User: The target is carbon monoxide dehydrogenase subunit G from Gammaproteobacteria, possibly just one domain of it, and the binder is a 90-residue minibinder.

Target sequence: MVLKFSGEHVIPATREEVWVALRSPEILQECIDGCEEMTALDTNEYEALVRVKLGPVRAKFRSIIRMLNVVAPESYTLAVNARGGNAGFGIGQAHVSLMPSESGTTLSYEVTGTVSGKLAQLGSRLFLSVANKMTASFFNKFCARWDNTRSA

Starting binder: SEEEKEKALERRFEEMENYLKVGDELVKELEEEGNESEAVKKFKEFVEIAKEKYEEIKEMDDIKEALKAIDELLNEFVRAFAALVDEINQ

Folding the sequences together gives this model.
Amino acid sequence: MVLKFSGEHVIPATREEVWVALRSPEILQECIDGCEEMTALDTNEYEALVRVKLGPVRAKFRSIIRMLNVVAPESYTLAVNARGGNAGFGIGQAHVSLMPSESGTTLSYEVTGTVSGKLAQLGSRLFLSVANKMTASFFNKFCARWDNTRSA
Amino acid sequence: SEEEKEKALERRFEEMENYLKVGDELVKELEEEGNESEAVKKFKEFVEIAKEKYEEIKEMDDIKEALKAIDELLNEFVRAFAALVDEINQ
């Protein structure tokens, strides 16, 4: 099953602040729902352990995440290689770009991916619904990091 | 260090095996759905070439060269998958 989705978020921080935060294992671990571990293995390489619930399927994914085609602080491609044991396995990629804006930084992304195993049996509609929910949750938590930097 | 390079290479091999496995399963799925498009044919051919390149890379003695070769192959897979998705979504 092939999946594709995209979106944009306005983040109330400078492009440089957003760029640094997106590369922090600690920040990513805090913002990704179900992320139990996030480790930087190399400059552009991370390992993540994420617990996911997709309808009746519960899985723990061990993923290698690579940043490719990096143009700091502007853009990169994420390549994700995920293994979830009996629940399935998958690959994914996201083109991510940051553009300065009056309100901070506009982050744009386009994600493509495919999954196999039990996850594929759930169908693309359910999988996309959960992916969009996780993405929204990530950016809600991510943007909240800068709420305390503004005067009340 | 040489030990860090060996571990990095092992991770790349595990990743490539997953890419190949996912690629085979995706081609199988698309063919079962009756998709005979040029895009699926190209991707299927790429996956077979990638298997051959992967076997050649596993035989390399120089870890630095093997890391370079496997990173290039991983990037090729990323591009090939993106091209497939772009074509089948038209």

Where on the target does it sit?

Expert: Its first and third helices lie across a face made mostly of beta strands. The structures are computed, and each mutation's effect is inferred from those predictions rather than measured. Every mutant is made from, and compared with, the best design so far, the incumbent.

User: What happens on changing binder arginine 11 to alanine?

Expert: Arg11, in the first helix, rests against target Leu41 and forms a salt bridge with target Glu45. The mutant ranks far worse, and the calculation cannot place it reliably. Alanine has neither the reach nor the charge of arginine, so it probably gives up both interactions.

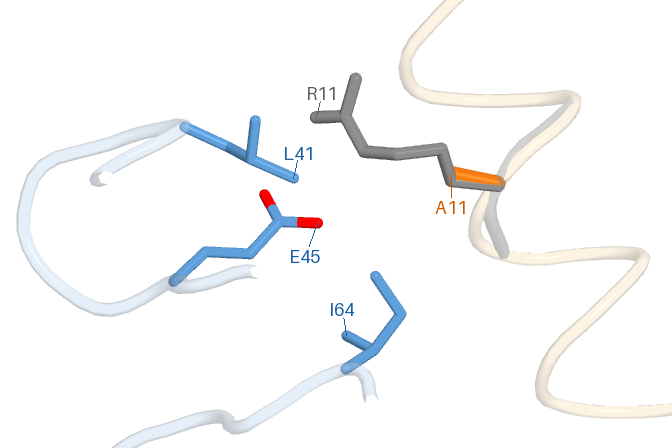
Arginine 11 to alanine, overlaid on the incumbent's pose, with the old side chain gray, the new one orange, and target Leu41, Glu45 and Ile64 blue. Each close-up shows one of several predicted models, with close polar atoms joined by dashes; some don't hold up in repeat predictions, and the text doesn't count them.

User: And leucine 26 to glutamine?

Expert: Leu26, further along that helix, touches target Val2. The mutation is expected to hurt badly, leaving no dependable model of the complex. A polar amide is probably a poor partner for valine, which offers no side-chain hydrogen bond to repay the loss of water.

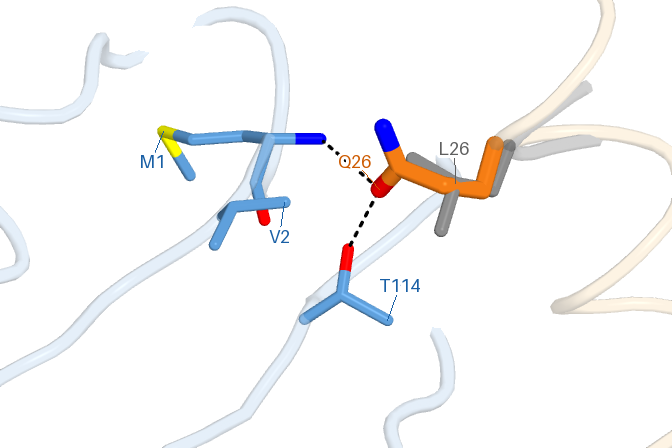
Leucine 26 to glutamine, with target Met1, Val2 and Thr114.

User: What about arginine 11 to glutamate?

Expert: This reverses the charge beside target Leu41 and Glu45. The calculation strongly disfavors it and finds no convincing binding position. A likely reason is that attraction to target Glu45 turns into repulsion.

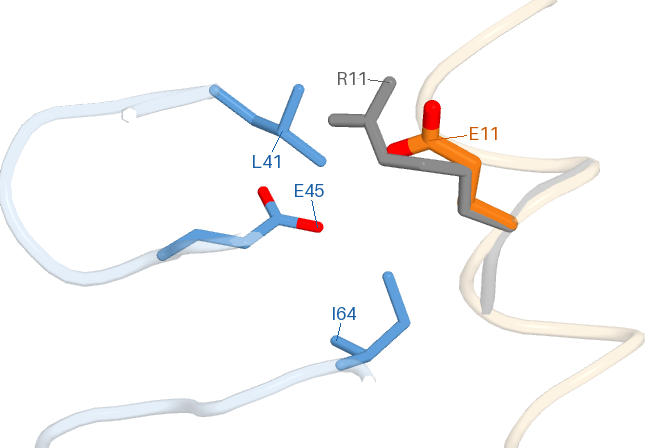
Arginine 11 to glutamate, overlaid on the incumbent's pose, with target Leu41, Glu45 and Ile64.

User: How does asparagine 18 to phenylalanine fare?

Expert: Asn18, midway along the first helix, hydrogen bonds to target Asn81 and the backbone of Ala82 and Gly90. The mutant is predicted to bind better and becomes the incumbent. Its ring lies against target Asn81, Arg83, Phe89 and Ile91, and covering this partly nonpolar patch seems to outweigh the lost hydrogen bonds. Binder Glu15 also loses contact with target Ile64 and a backbone hydrogen bond to Asn81, but escapes the like charge of Glu45.

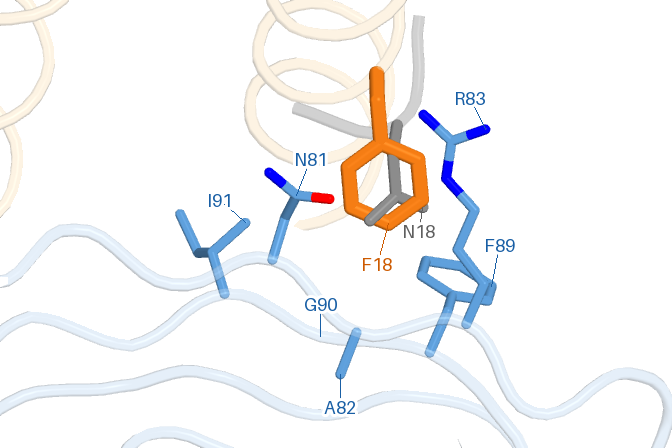
Asparagine 18 to phenylalanine, with target Asn81, Arg83, Phe89 and Ile91.

User: What does aspartate 86 to asparagine do?

Expert: Asp86, in the third helix, forms a salt bridge with target Lys4. The mutant ranks about the same, so Asp86 stays. Asn86 hydrogen bonds to that lysine, while binder Val85 loses touch with it. A neutral polar partner appears sufficient here.

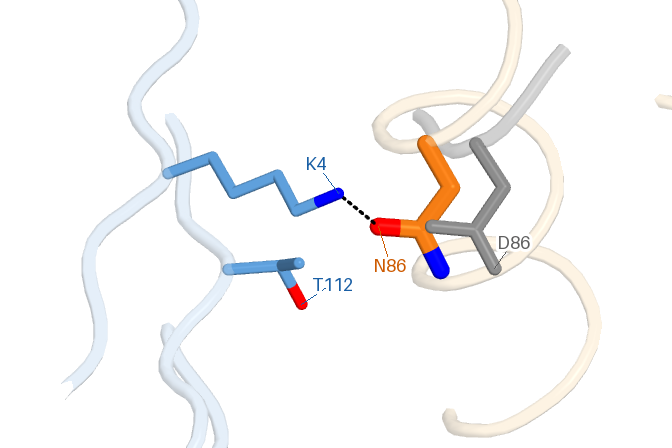
Aspartate 86 to asparagine, with target Lys4 and Thr112.

User: And the binder's asparagine 89 to phenylalanine?

Expert: Asn89, at the end of the third helix, only grazes target Lys4. The mutation is predicted to destabilize the complex greatly. The new ring meets target Val2, Leu3 and Lys4, but binder Phe81 loses target Gln93, and binder Glu15 again approaches target Glu45. The ring may shift how the binder sits, though these contacts do not clearly explain so large a drop.

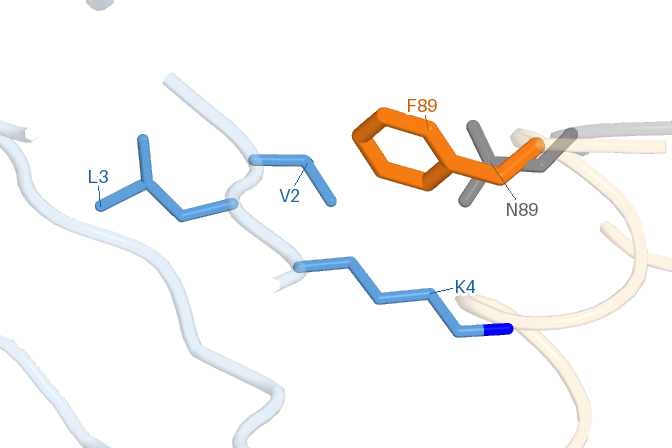
Asparagine 89 to phenylalanine, with target Val2, Leu3 and Lys4.

User: What about phenylalanine 18 to histidine?

Expert: Phe18 covers target Asn81, Arg83, Phe89 and Ile91. This mutant ranks far worse. His18 keeps most of those neighbors and hydrogen bonds to Asn81, but misses Ile91. Elsewhere, binder Asp71 gains a salt bridge with target Arg66, while binder Asn75 and Phe81 lose target Asn69 and Thr112, respectively. The smaller, more polar ring probably suits the hydrophobic part of the patch less well.

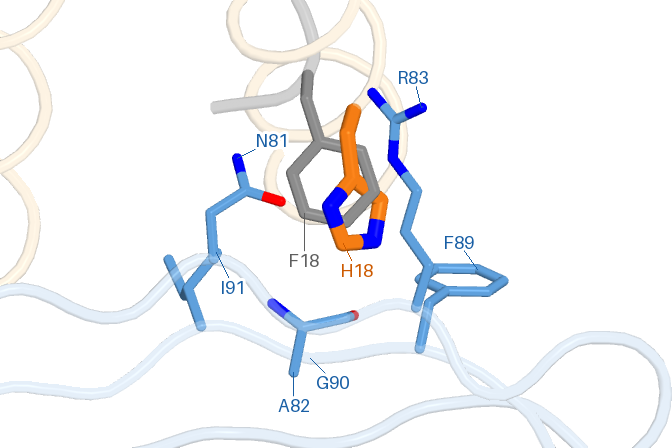
Phenylalanine 18 to histidine, with target Asn81, Arg83, Phe89 and Ile91.

User: How about alanine 82 to leucine in the binder?

Expert: This third-helix alanine makes only slight contact with target Gln93. The mutation is expected to hurt severely, and no trustworthy arrangement emerges. There may be too little room between helix and sheet for leucine: light contact need not mean empty space.

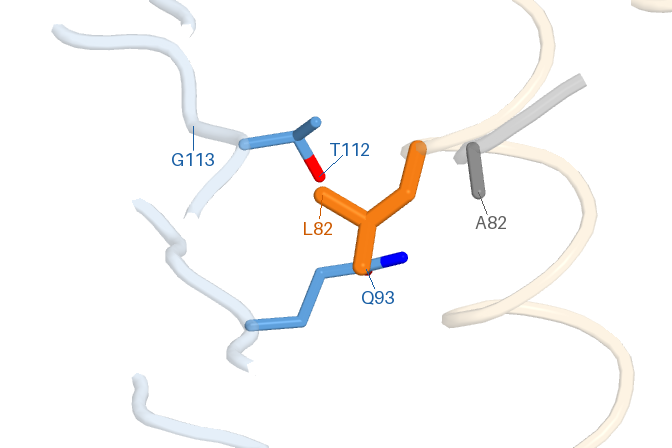
Alanine 82 to leucine, overlaid on the incumbent's pose, with target Gln93, Thr112 and Gly113.

User: And phenylalanine 81 to tyrosine?

Expert: Phe81, also in the third helix, lies over target Gln93, Thr112, Gly113 and Thr114. The mutant is predicted to bind far worse, and its placement is uncertain. Tyrosine adds only a hydroxyl, which may crowd a snug site or be buried without a hydrogen-bond partner.

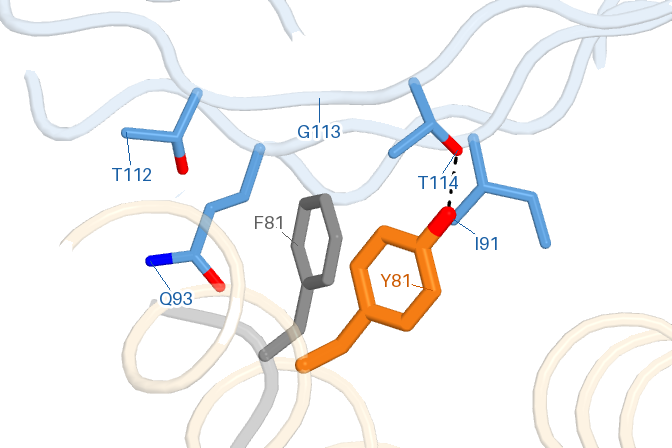
Phenylalanine 81 to tyrosine, with target Gln93, Thr112, Gly113 and Thr114.

User: What does arginine 11 to lysine do?

Expert: It keeps a positive charge where Arg11 meets target Leu41 and Glu45. The mutant is strongly disfavored by the calculation, with no reliable complex to inspect. Since alanine, glutamate and lysine all fare badly, charge alone seems insufficient. Arginine's longer reach and flat guanidinium group probably matter too.

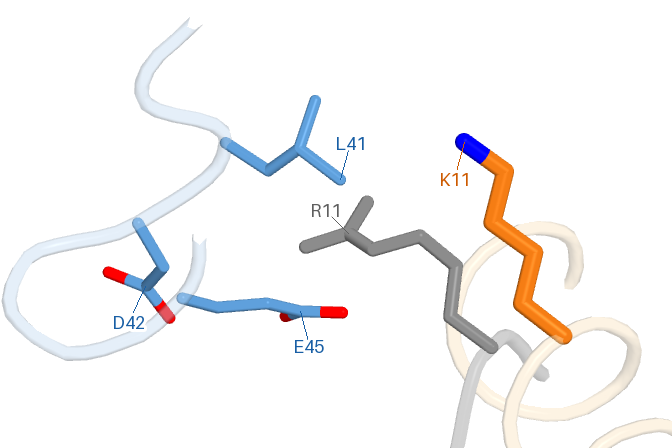
Arginine 11 to lysine, with target Leu41, Asp42 and Glu45.

User: How does phenylalanine 18 to leucine fare?

Expert: An aliphatic side chain replaces the ring lying on target Asn81, Arg83, Phe89 and Ile91. The mutant ranks worse. Leu18 keeps all of these except Ile91. Binder Glu14 gains a backbone hydrogen bond to target Arg83, but binder Arg12, Asn75 and Phe81 each lose contacts. Leucine costs less than histidine, suggesting that nonpolar character counts, along with enough size to reach target Ile91.

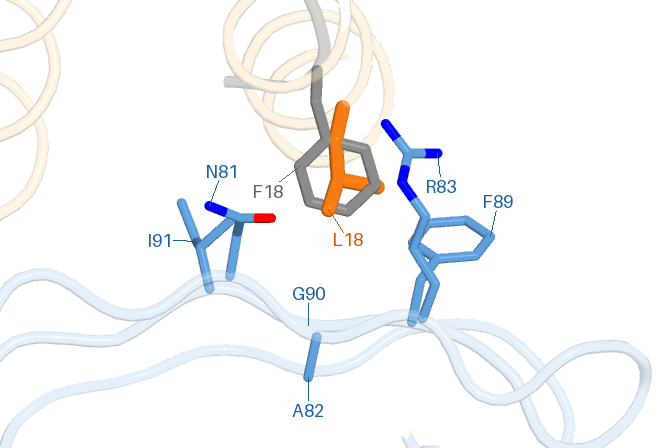
Phenylalanine 18 to leucine, with target Asn81, Arg83, Phe89 and Ile91.

User: What about phenylalanine 81 to isoleucine?

Expert: The incumbent's ring spans target Gln93 and the strand from Thr112 to Thr114. The mutation is predicted to destabilize the complex. Ile81 touches only target Ile91 and Thr114, and binder Val78 loses its backbone hydrogen bond to target Gln93, although binder Asn75 and Ala82 gain some packing. A branched side chain probably cannot cover the shallow surface over target Gly113 as a flat ring does.

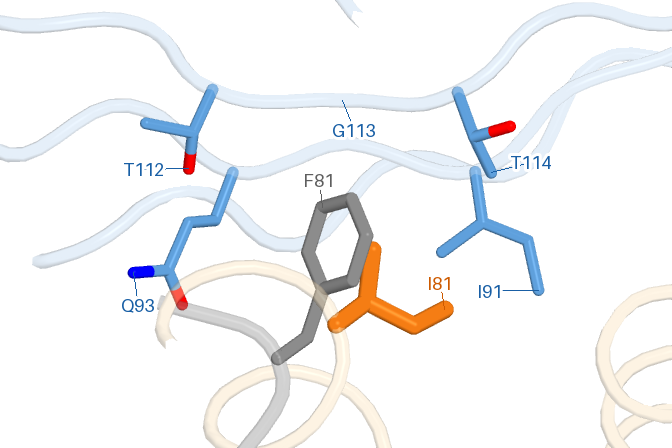
Phenylalanine 81 to isoleucine, with target Ile91, Gln93, Gly113 and Thr114.

User: And tyrosine 19 to lysine?

Expert: Tyr19, in the first helix, leans on target Asn81 and Ile91. The calculation favors this mutant, which becomes the incumbent and retains Phe18. Lys19 gives up Ile91 but stays against Asn81 and hydrogen bonds to it. Binder Glu15 regains its backbone hydrogen bond to target Asn81, binder Phe18 reaches target Gly90, and binder Asp71 forms a salt bridge with target Arg66. A slimmer, flexible hydrogen-bond donor may let the helices settle more closely.

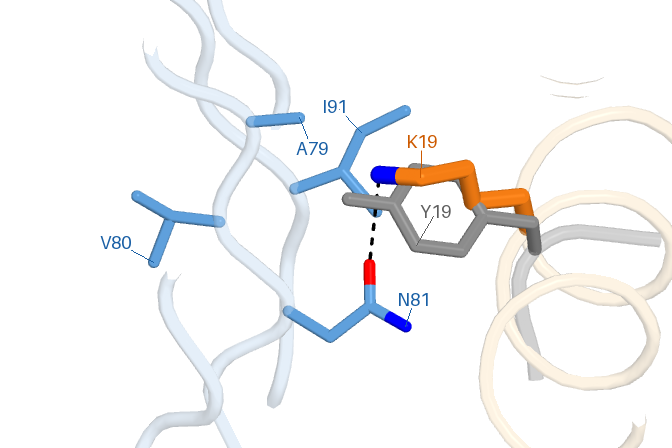
Tyrosine 19 to lysine, with target Ala79, Val80, Asn81 and Ile91.

User: What happens with valine 22 to alanine?

Expert: Val22, a helical turn further on, contacts target Phe89 and Ile91. Predicted binding is essentially unchanged, and the incumbent stands. Ala22 still touches both residues, so a methyl group may be enough. Binder Phe18 loses target Gly90, while binder Glu29 gains a hydrogen bond to the backbone of target Met1.

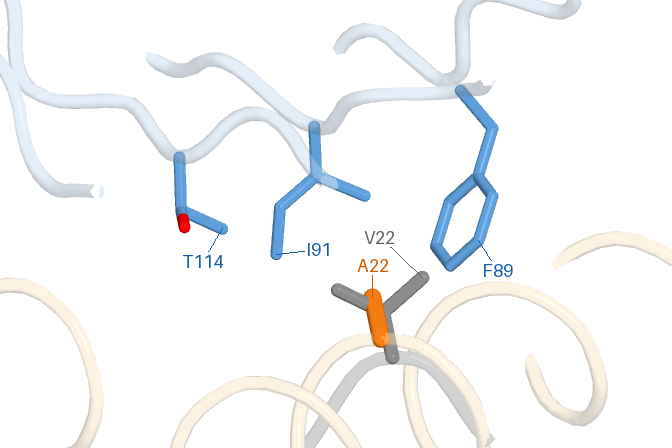
Valine 22 to alanine, with target Phe89, Ile91 and Thr114.

User: How about asparagine 75 to serine?

Expert: Asn75, in the third helix, hydrogen bonds to Asn69 in a target loop. The mutation is expected neither to help nor to hurt, and is not kept. The shorter serine only brushes target Leu68 and Asn69. That hydrogen bond apparently contributes little, perhaps because water can replace it.

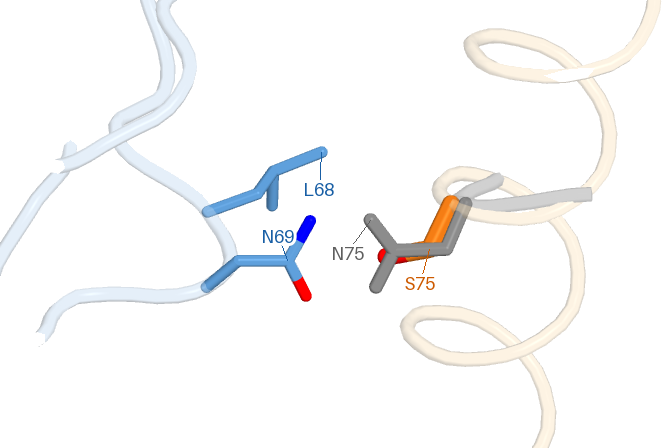
Asparagine 75 to serine, with target Leu68 and Asn69.

User: What does aspartate 86 to asparagine do with Lys19 present?

Expert: Asp86 still pairs with target Lys4 in this incumbent. The mutant ranks about level with it and is not adopted. A hydrogen bond again replaces the salt bridge, and binder Glu29 gains one to the backbone of target Met1. The charge seems dispensable in both backgrounds.

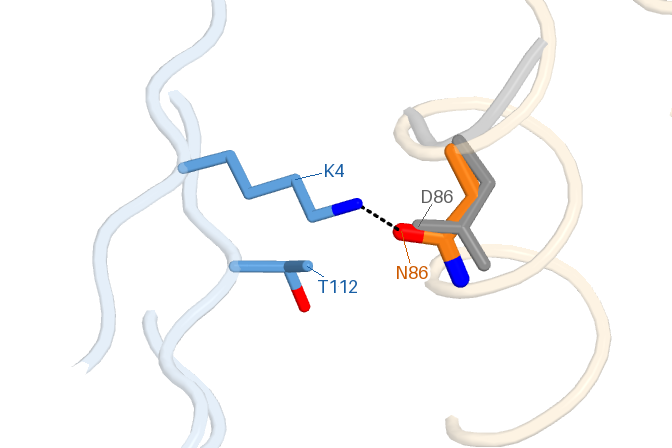
Aspartate 86 to asparagine, with target Lys4 and Thr112.

User: Which design is best overall?

Expert: The one carrying asparagine 18 to phenylalanine and tyrosine 19 to lysine. It ranks far better than the start, and its interface is predicted with confidence.

Its sequence: SEEEKEKALERRFEEMEFKLKVGDELVKELEEEGNESEAVKKFKEFVEIAKEKYEEIKEMDDIKEALKAIDELLNEFVRAFAALVDEINQ

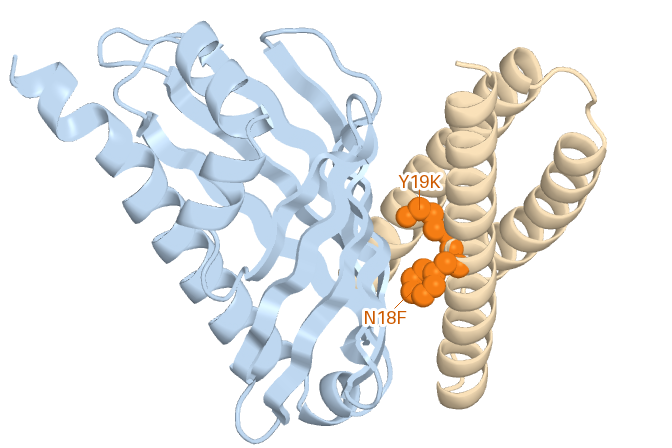
The whole complex, with the target pale blue, the binder pale orange, and the changed side chains, Phe18 and Lys19, as orange spheres.

User: What does this target want from a binder?

Expert: The predictions favor a phenylalanine on each contacting helix: Phe18 on the target patch of Asn81, Arg83, Phe89 and Ile91, and Phe81 over target Gly113 and its neighbors. Smaller aliphatic side chains rank worse at these positions, and the more polar rings tried rank far worse. The calculation also favors arginine at binder position 11, facing target Glu45, a hydrophobic residue such as leucine at 26 against target Val2, and lysine over tyrosine at 19, donating a hydrogen bond to target Asn81.

Binder positions 22, 75 and 86 look more forgiving, accepting alanine, serine and asparagine, respectively. The predictions argue against replacing Arg11, even with lysine, and against adding bulk at binder Ala82 or Asn89, however lightly those residues touch the target.